Researcher: The target is adenine phosphoribosyltransferase from Nitrososphaerales, possibly just one domain: MEIQKDAIKPRQNVLIADDLIATGGSAIAAAHLIEKLGGIVAGFAFVIELANLNGANRLRTLGYNVQSLVVYK

The starting design is a 90-residue minibinder: SSPEEREKFRRLQEALNAVIEAGEFTPEDRRALREALIEFAAAVAGNRGVPLRQRAVVFLVRASPLTEEELRGINAWLRRARRRLRRRQQ

Co-folded model of the target and the binder:
């Protein structure tokens, strides 16, 4: 079951989640969408981070808070 | 952490371990891992005692096909993780 994204209200805090972070493209696109709708990206949560593909660091460089359950290099 | 949060976290760990043991990141395993993540995130984000404005709504990124580079990296990582796991079982 997927948590519905509808009803993102202005200034709604949003935690963006995904099972995997590799290069970060999908995550960045999701953040831009949330912000375009008036939401606030509170952070990202991932299960698996492939650190050698640098996606989580891209997000951190853009100013986002990023948490990963498992980080592999 | 509540008993529900701990149970959902345990199931998330089980889903991750299943992916590691398979050594290959398949669409079916990804779906299962994403379902476990949603269950855990919902338990953590639960509405108990916290006003709605202070809660984060969880937005699960819609899964898209992984690039060949991404899949290759994940599979290599999974195989290394599987080797470590199997050594500990000795």
């Amino acid at each position: 079951m997927e948590i519905q994204k509808d009803a993102i209200k202005p200034r709604q805090n949003v935690l963006i989640a995904d099972d995997l972070i590799a290069t970060g493209g999908s995550a960045i696109a999701a953040a831009h969408l949330i912000e375009k709708l008036g939401g606030i990206v509170a952070g990202f949560a991932f299960v698996i981070e492939l650190a050698n593909l640098n996606g989580a660091n891209r997000l951190r460089t853009l100013g986002y808070n990023v948490q990963s359950l498992v980080v592999y290099k | 952490s509540s008993p529900e949060e701990r149970e959902k976290f345990r199931r998330l760990q089980e889903a991750l371990n299943a992916v590691i043991e398979a050594g290959e990141f398949t669409p079916e395993d990804r779906r299962a891992l994403r379902e476990a993540l949603i269950e855990f995130a919902a338990a953590v984000a639960g509405n108990r005692g916290v006003p709605l404005r202070q809660r984060a709504v969880v937005f699960l990124v819609r899964a898209s096909p992984l690039t060949e580079e991404e899949l290759r990296g994940i599979n290599a990582w999974l195989r290394r993780a599987r080797r470590r796991l199997r050594r500990r079982q000795q």

Where do they meet?

Modeller: The binder's strand and the following loop pair with the target's backbone from Asn13 to Ala17. The binder's three helices cover greasy target residues, including Val47, Ile48, Leu69 and Tyr72, while its Arg30 and Arg34 engage the target's acidic Asp18 and Asp19. Every structure is modelled, and every verdict on binding is a prediction from that modelled interface, not a measurement. Each design is compared with the reference, the best so far.

Researcher: Take Leu16Val, Val57Met and Trp77Tyr. Binder Leu16 touches target Val47 and Ile48, Val57 pairs with the target strand, and Trp77 covers target Ile48, Leu50, Val70 and Tyr72.

Modeller: The combination is predicted to be strongly deleterious, with no reliable placement. Shrinking two hydrophobic side chains may leave gaps, but no single change can be blamed.

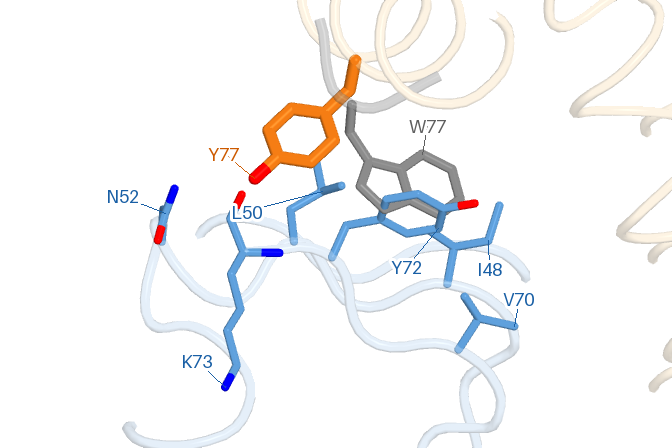
Trp77Tyr near target Ile48, Leu50, Val70 and Tyr72, with the old side chain gray, the new orange and target residues blue. Here and below, any dashes link polar atoms that lie close in one sampled model; some don't hold up in repeat predictions, and the text doesn't count them.

Researcher: What about Leu16Phe alone, in the first helix against target Val47 and Ile48?

Modeller: That is predicted to be strongly deleterious. The binder finds no convincing position, suggesting that a rigid ring fits poorly where leucine sits.

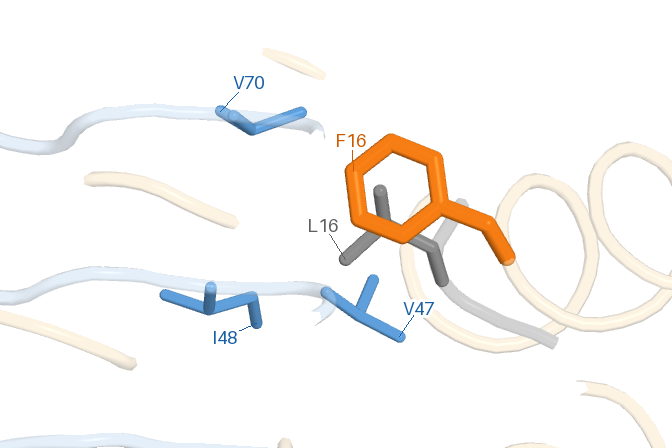
Leu16Phe beside target Val47, Ile48 and Val70.

Researcher: And Ala56Phe, Arg62Glu and Glu70Tyr? Ala56, just before the strand, meets target Asn13 and Val14, Arg62 grazes target Glu2, and Glu70 touches target Ala22.

Modeller: Together they are predicted to be strongly deleterious, leaving the pose uncertain. Phenylalanine could crowd the strand's entrance, while Glu62 could repel target Glu2.

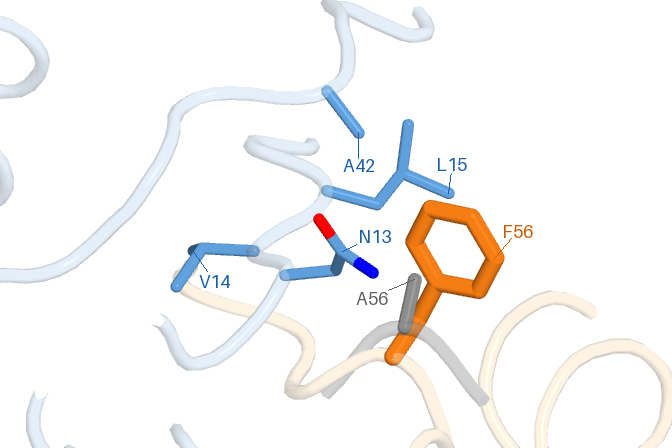
Ala56Phe near target Asn13, Val14 and Leu15.

Researcher: Consider Arg55Gly, Ala56Asp and Phe59Ser. Arg55 makes a backbone hydrogen bond to target Gln12, next to Ala56's contacts. Phe59 pairs with target Leu15 and Ala17, its ring against target Ile16, Ala30 and Ile34.

Modeller: This design is predicted to be deleterious. Gly55 keeps the hydrogen bond, but Asp56 and Ser59 only brush the target, and Val57 loses its pairing. Removing the ring may help unzip the strand.

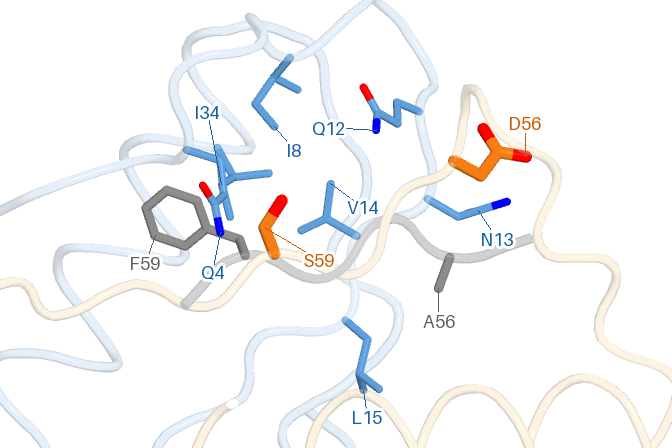
Phe59Ser and Ala56Asp around target Asn13, Val14, Leu15 and Ile34.

Researcher: How about Arg34Tyr, Phe59Gln and Arg84Trp? Arg34 forms salt bridges with target Asp18 and Asp19, Phe59 pairs with the target strand, and Arg84 has no steady contact.

Modeller: They are predicted to be strongly deleterious, and no dependable complex emerges. Losing both a complementary charge and a hydrophobic ring is a plausible cause.

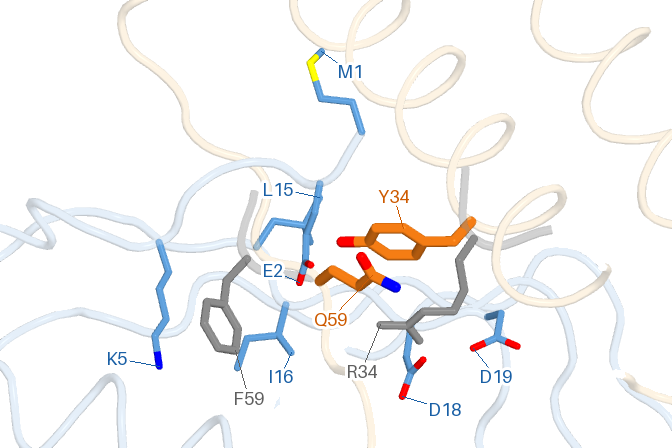
Phe59Gln and Arg34Tyr, overlaid on the reference pose, near target Ile16, Asp18 and Asp19.

Researcher: Then Arg30Glu, Leu33Ile and Arg55Lys? Arg30 forms a salt bridge with target Asp19, Leu33 touches target Asp19 and Val47, and Arg55 bonds to target Gln12.

Modeller: The set is predicted to be strongly deleterious, with docking unresolved. Glutamate facing aspartate would turn attraction into repulsion, though the other changes may contribute.

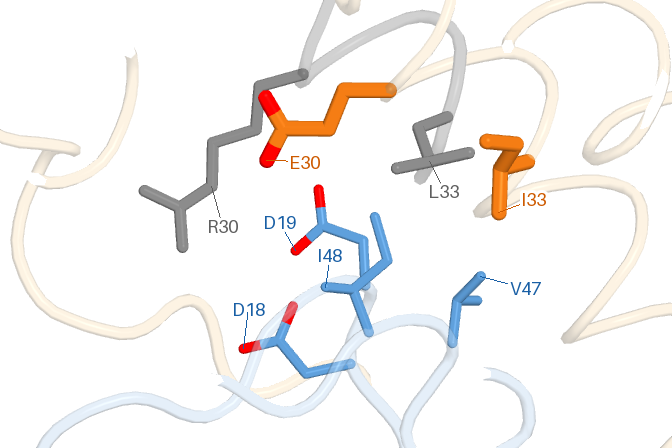
Arg30Glu and Leu33Ile near target Asp18, Asp19 and Val47.

Researcher: What of Ala41Leu, Val61Met and Leu71Gln? Ala41 and Leu71, in the second and third helices, lack steady contacts. Val61, just past the strand, pairs with target Ala17 and touches Asp18.

Modeller: The combination is predicted to be strongly beneficial and becomes the reference. Leu41 reaches target Leu15 and Ala45. Met61 keeps Val61's contacts and adds target Ile16, Ser26, Ala27 and Ala30, the last of which Phe59 gives up. Gln71 stays off the interface. The longer hydrophobic side chains probably fill unused space, but the credit cannot be divided.

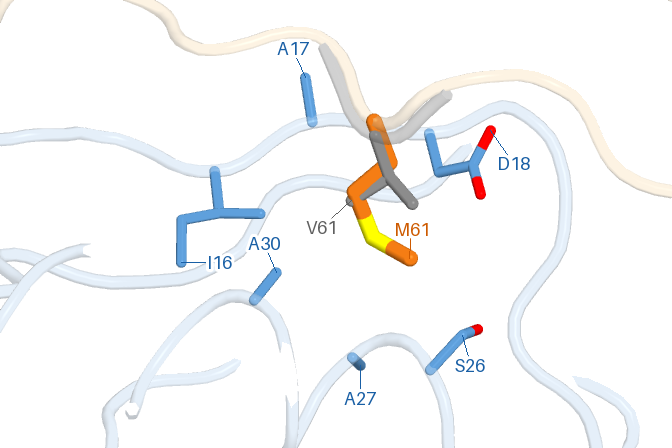
Val61Met among target Ile16, Asp18, Ser26, Ala27 and Ala30.

Researcher: From there, Leu41Glu, Leu60Gln and Arg80Gln? Leu41 has those new contacts, Leu60 touches target Ala17, and Arg80 rests against target Tyr72 and hydrogen-bonds to it.

Modeller: These are predicted to be strongly deleterious, yielding no trustworthy pose. Charged or polar groups probably suit the nonpolar surfaces under both leucines poorly.

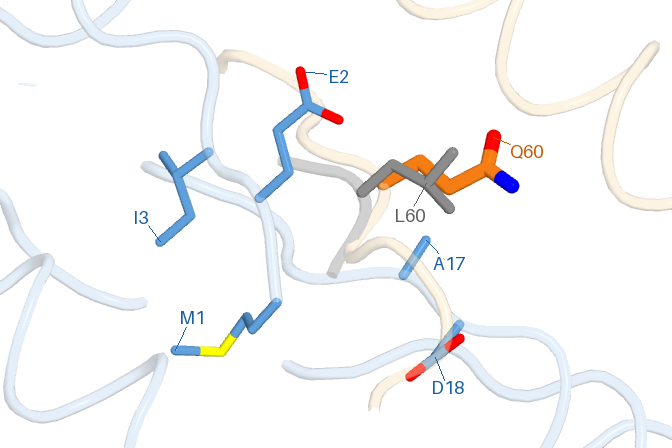
Leu60Gln near target Ala17 and Asp18.

Researcher: And Leu33Asn, Arg55Leu and Trp77Val? Leu33 now only skims target Asp19, Val47 and Ile48. Arg55 bonds to target Gln12, and Trp77 spans target Ile48, Leu50 and Tyr72.

Modeller: This trio is predicted to be strongly deleterious, without a settled arrangement. Valine probably cannot cover tryptophan's broad patch, although that change is not isolated.

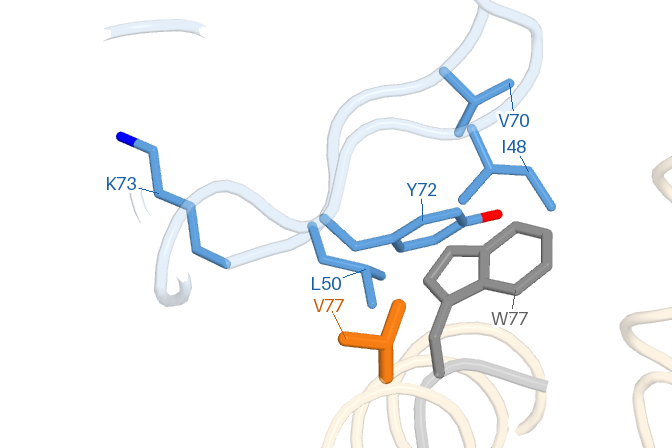
Trp77Val facing target Ile48, Leu50 and Tyr72.

Researcher: What does Arg55Tyr do alone, at the loop position bonded to target Gln12?

Modeller: It is predicted to be deleterious. Tyr55 makes only glancing contacts, while binder Gln54 takes over the bond to target Gln12 and Ala56 pairs with target Asn13. The loop seems to shift, perhaps into a poorer fit.

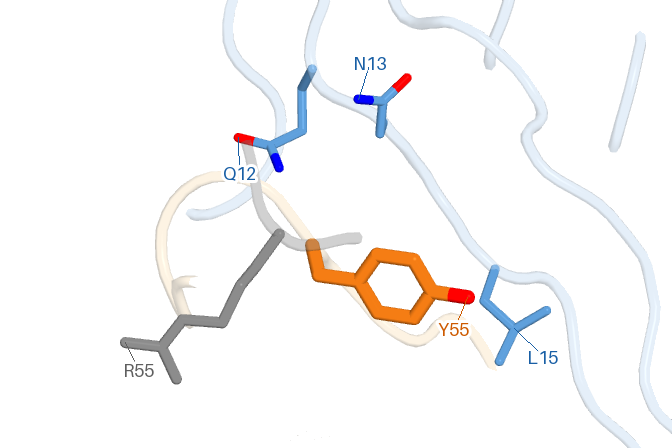
Arg55Tyr beside target Gln12, Asn13 and Leu15.

Researcher: Take Phe25Lys, Arg55Asp and Ala56Phe. Phe25, in a loop, touches target Asp19, Leu20 and Ile48, while the other two meet target Gln12, Asn13 and Val14.

Modeller: The design is predicted to be strongly deleterious, and its position is unclear. Lysine may be a poor hydrophobic cover, and Phe56 may again crowd the strand.

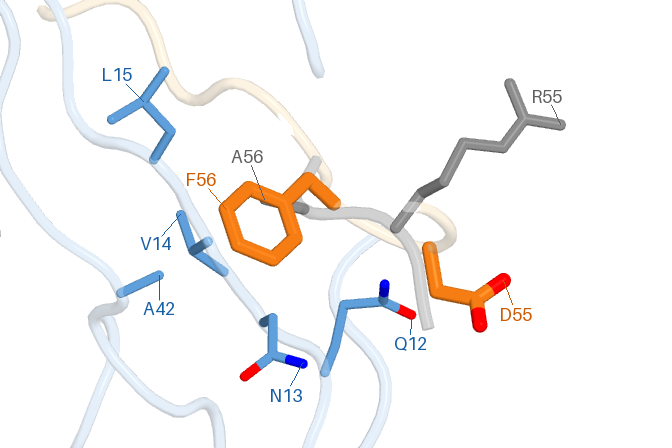
Ala56Phe and Arg55Asp near target Gln12, Asn13 and Val14.

Researcher: How about Ala56Ser, Phe59Asp and Ile74Phe? Ala56 touches target Asn13 and Val14, Phe59's ring meets target Ile16 and Ile34, and Ile74 meets target Ile48 and Leu50.

Modeller: They are predicted to be strongly deleterious. Phe74 adds target Leu20, but Ser56 hardly makes contact, Asp59 loses its pairing, and Val57 unpairs from target Asn13. A charge in the ring's hydrophobic site probably dislodges the strand.

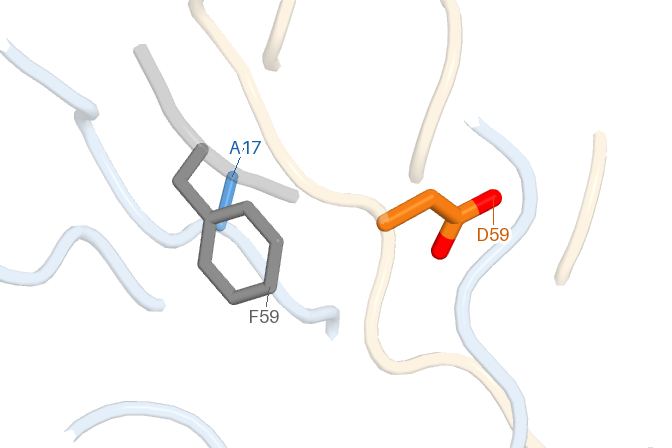
Phe59Asp near target Ala17, with the old binder overlaid on the new pose.

Researcher: Then Arg30Gln, Leu37Pro and Phe59Tyr? Arg30 pairs its charge with target Asp19, Leu37 touches target Asp18 and Val47, and Phe59 lies against target Ile16 and Ile34.

Modeller: This set is predicted to be strongly deleterious, with no credible docking. Proline could break the second helix and the salt bridge cannot form, so tyrosine's own effect is unknown.

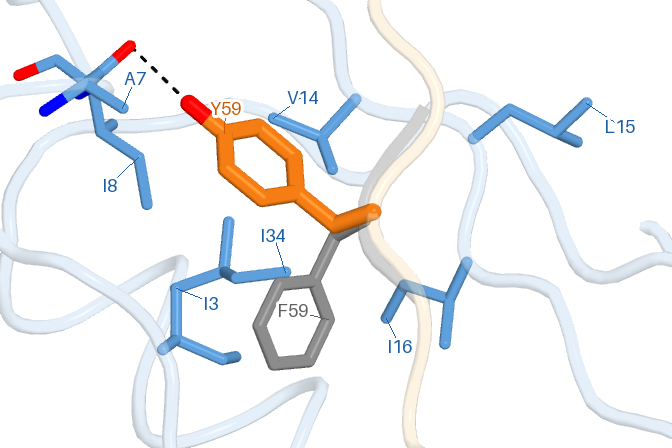
Phe59Tyr near target Val14, Ile16 and Ile34.

Researcher: What about Leu37Ile and Phe59Leu at those same sites, with Glu70Asp? Glu70 touches target Ala22 and hydrogen-bonds to Thr23.

Modeller: Though chemically conservative, they are predicted to be strongly deleterious. Ile37 meets target Ala45, Phe46 and Val47, and Leu59 keeps the pairing while touching target Ile3, Val14 and Ile34. The shorter Asp70 loses its hydrogen bond, and Ile74 leaves target Ile48. These contacts hardly explain so large a drop.

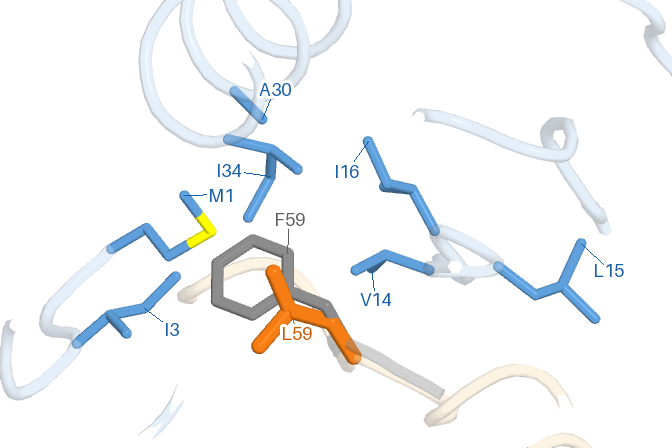
Phe59Leu among target Ile3, Val14, Ile16 and Ile34.

Researcher: And Gln13Trp alone? Binder Gln13, in the first helix, has no steady target contact.

Modeller: It is predicted to be strongly deleterious, and the pose becomes unreliable. The contacts offer no explanation, though the bulk might disturb the binder's own helices.

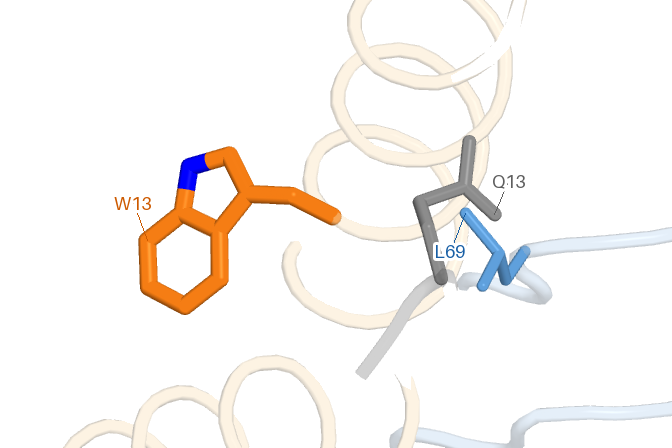
Gln13Trp, overlaid on the reference pose, near target Leu69.

Researcher: What about Arg80Tyr alone? Arg80, in the third helix, touches and hydrogen-bonds to target Tyr72.

Modeller: That change is predicted to be beneficial and joins the reference. Tyr80 lies against target Tyr72 without the hydrogen bond, and binder Ala76 now touches that residue too. Leu37 loses target Asp18 and Leu66 loses target Leu20, but contact between two aromatic rings plausibly outweighs the losses.

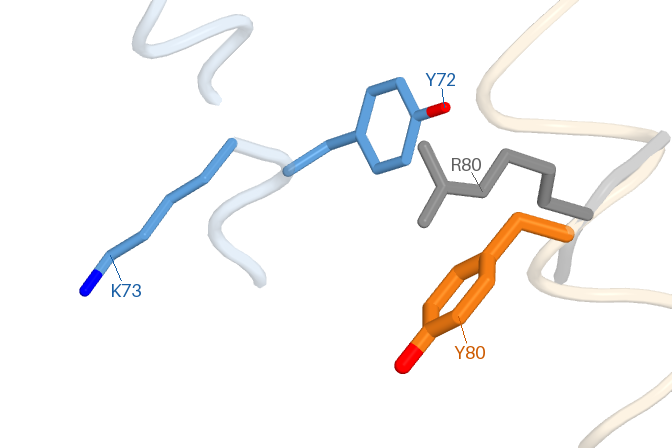
Arg80Tyr beside target Tyr72 and Lys73.

Researcher: And Leu60Arg, Met61Phe and Ile74Leu? Leu60 touches target Ala17, Met61 nestles between target Ile16 and the helix bearing Ala27, and Ile74 touches target Ile48.

Modeller: They are predicted to be deleterious. Arg60 and Phe61 have no lasting contacts, and Leu74 only grazes target Leu20 and Leu50. A rigid ring may not fit where flexible methionine does, though Arg60 could also displace the segment.

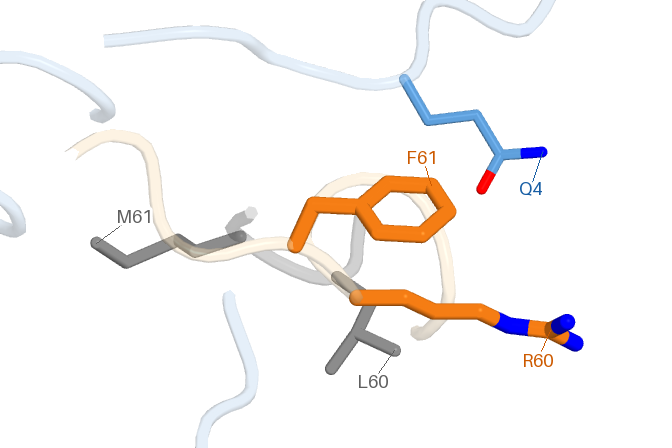
Met61Phe and Leu60Arg near target Gln4, with the old binder overlaid on the new pose.

Researcher: Which design is best overall?

Modeller: The one carrying Ala41Leu, Val61Met, Leu71Gln and Arg80Tyr, with a confident modelled interface and much better predicted binding than the start: SSPEEREKFRRLQEALNAVIEAGEFTPEDRRALREALIEFLAAVAGNRGVPLRQRAVVFLMRASPLTEEEQRGINAWLRYARRRLRRRQQ

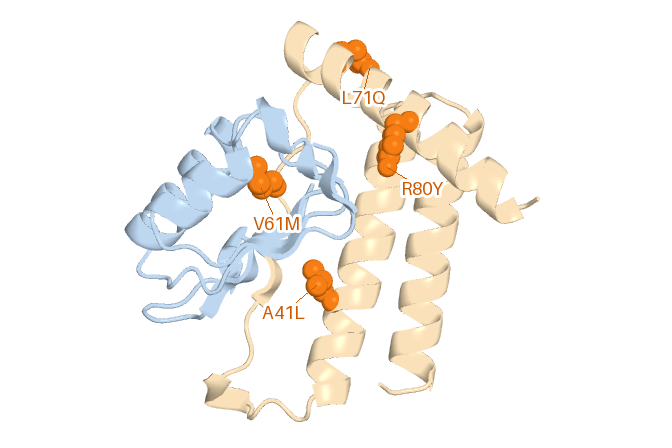
The final complex, target pale blue and binder pale orange, with side chains that differ from the start as orange spheres.

Researcher: So what does this target want?

Modeller: The predictions favor a binder that pairs with the target strand through Val57, Phe59 and Met61, with hydrophobic side chains on either side: Phe59 toward target Ile34, Met61 toward target Ala27 and Ala30, and Leu41 toward target Leu15 and Ala45. They favor Arg30 and Arg34 opposite the target's aspartates, Leu16 and Trp77 over target Ile48 and Val70, and an aromatic Tyr80 against target Tyr72.

Single changes argue against Phe16, Tyr55 and Trp13 in the binder. Combined changes suggest, less firmly, avoiding polar residues at binder positions 41, 59 and 60, bulk at 56, an acid at 30 and smaller side chains at 77.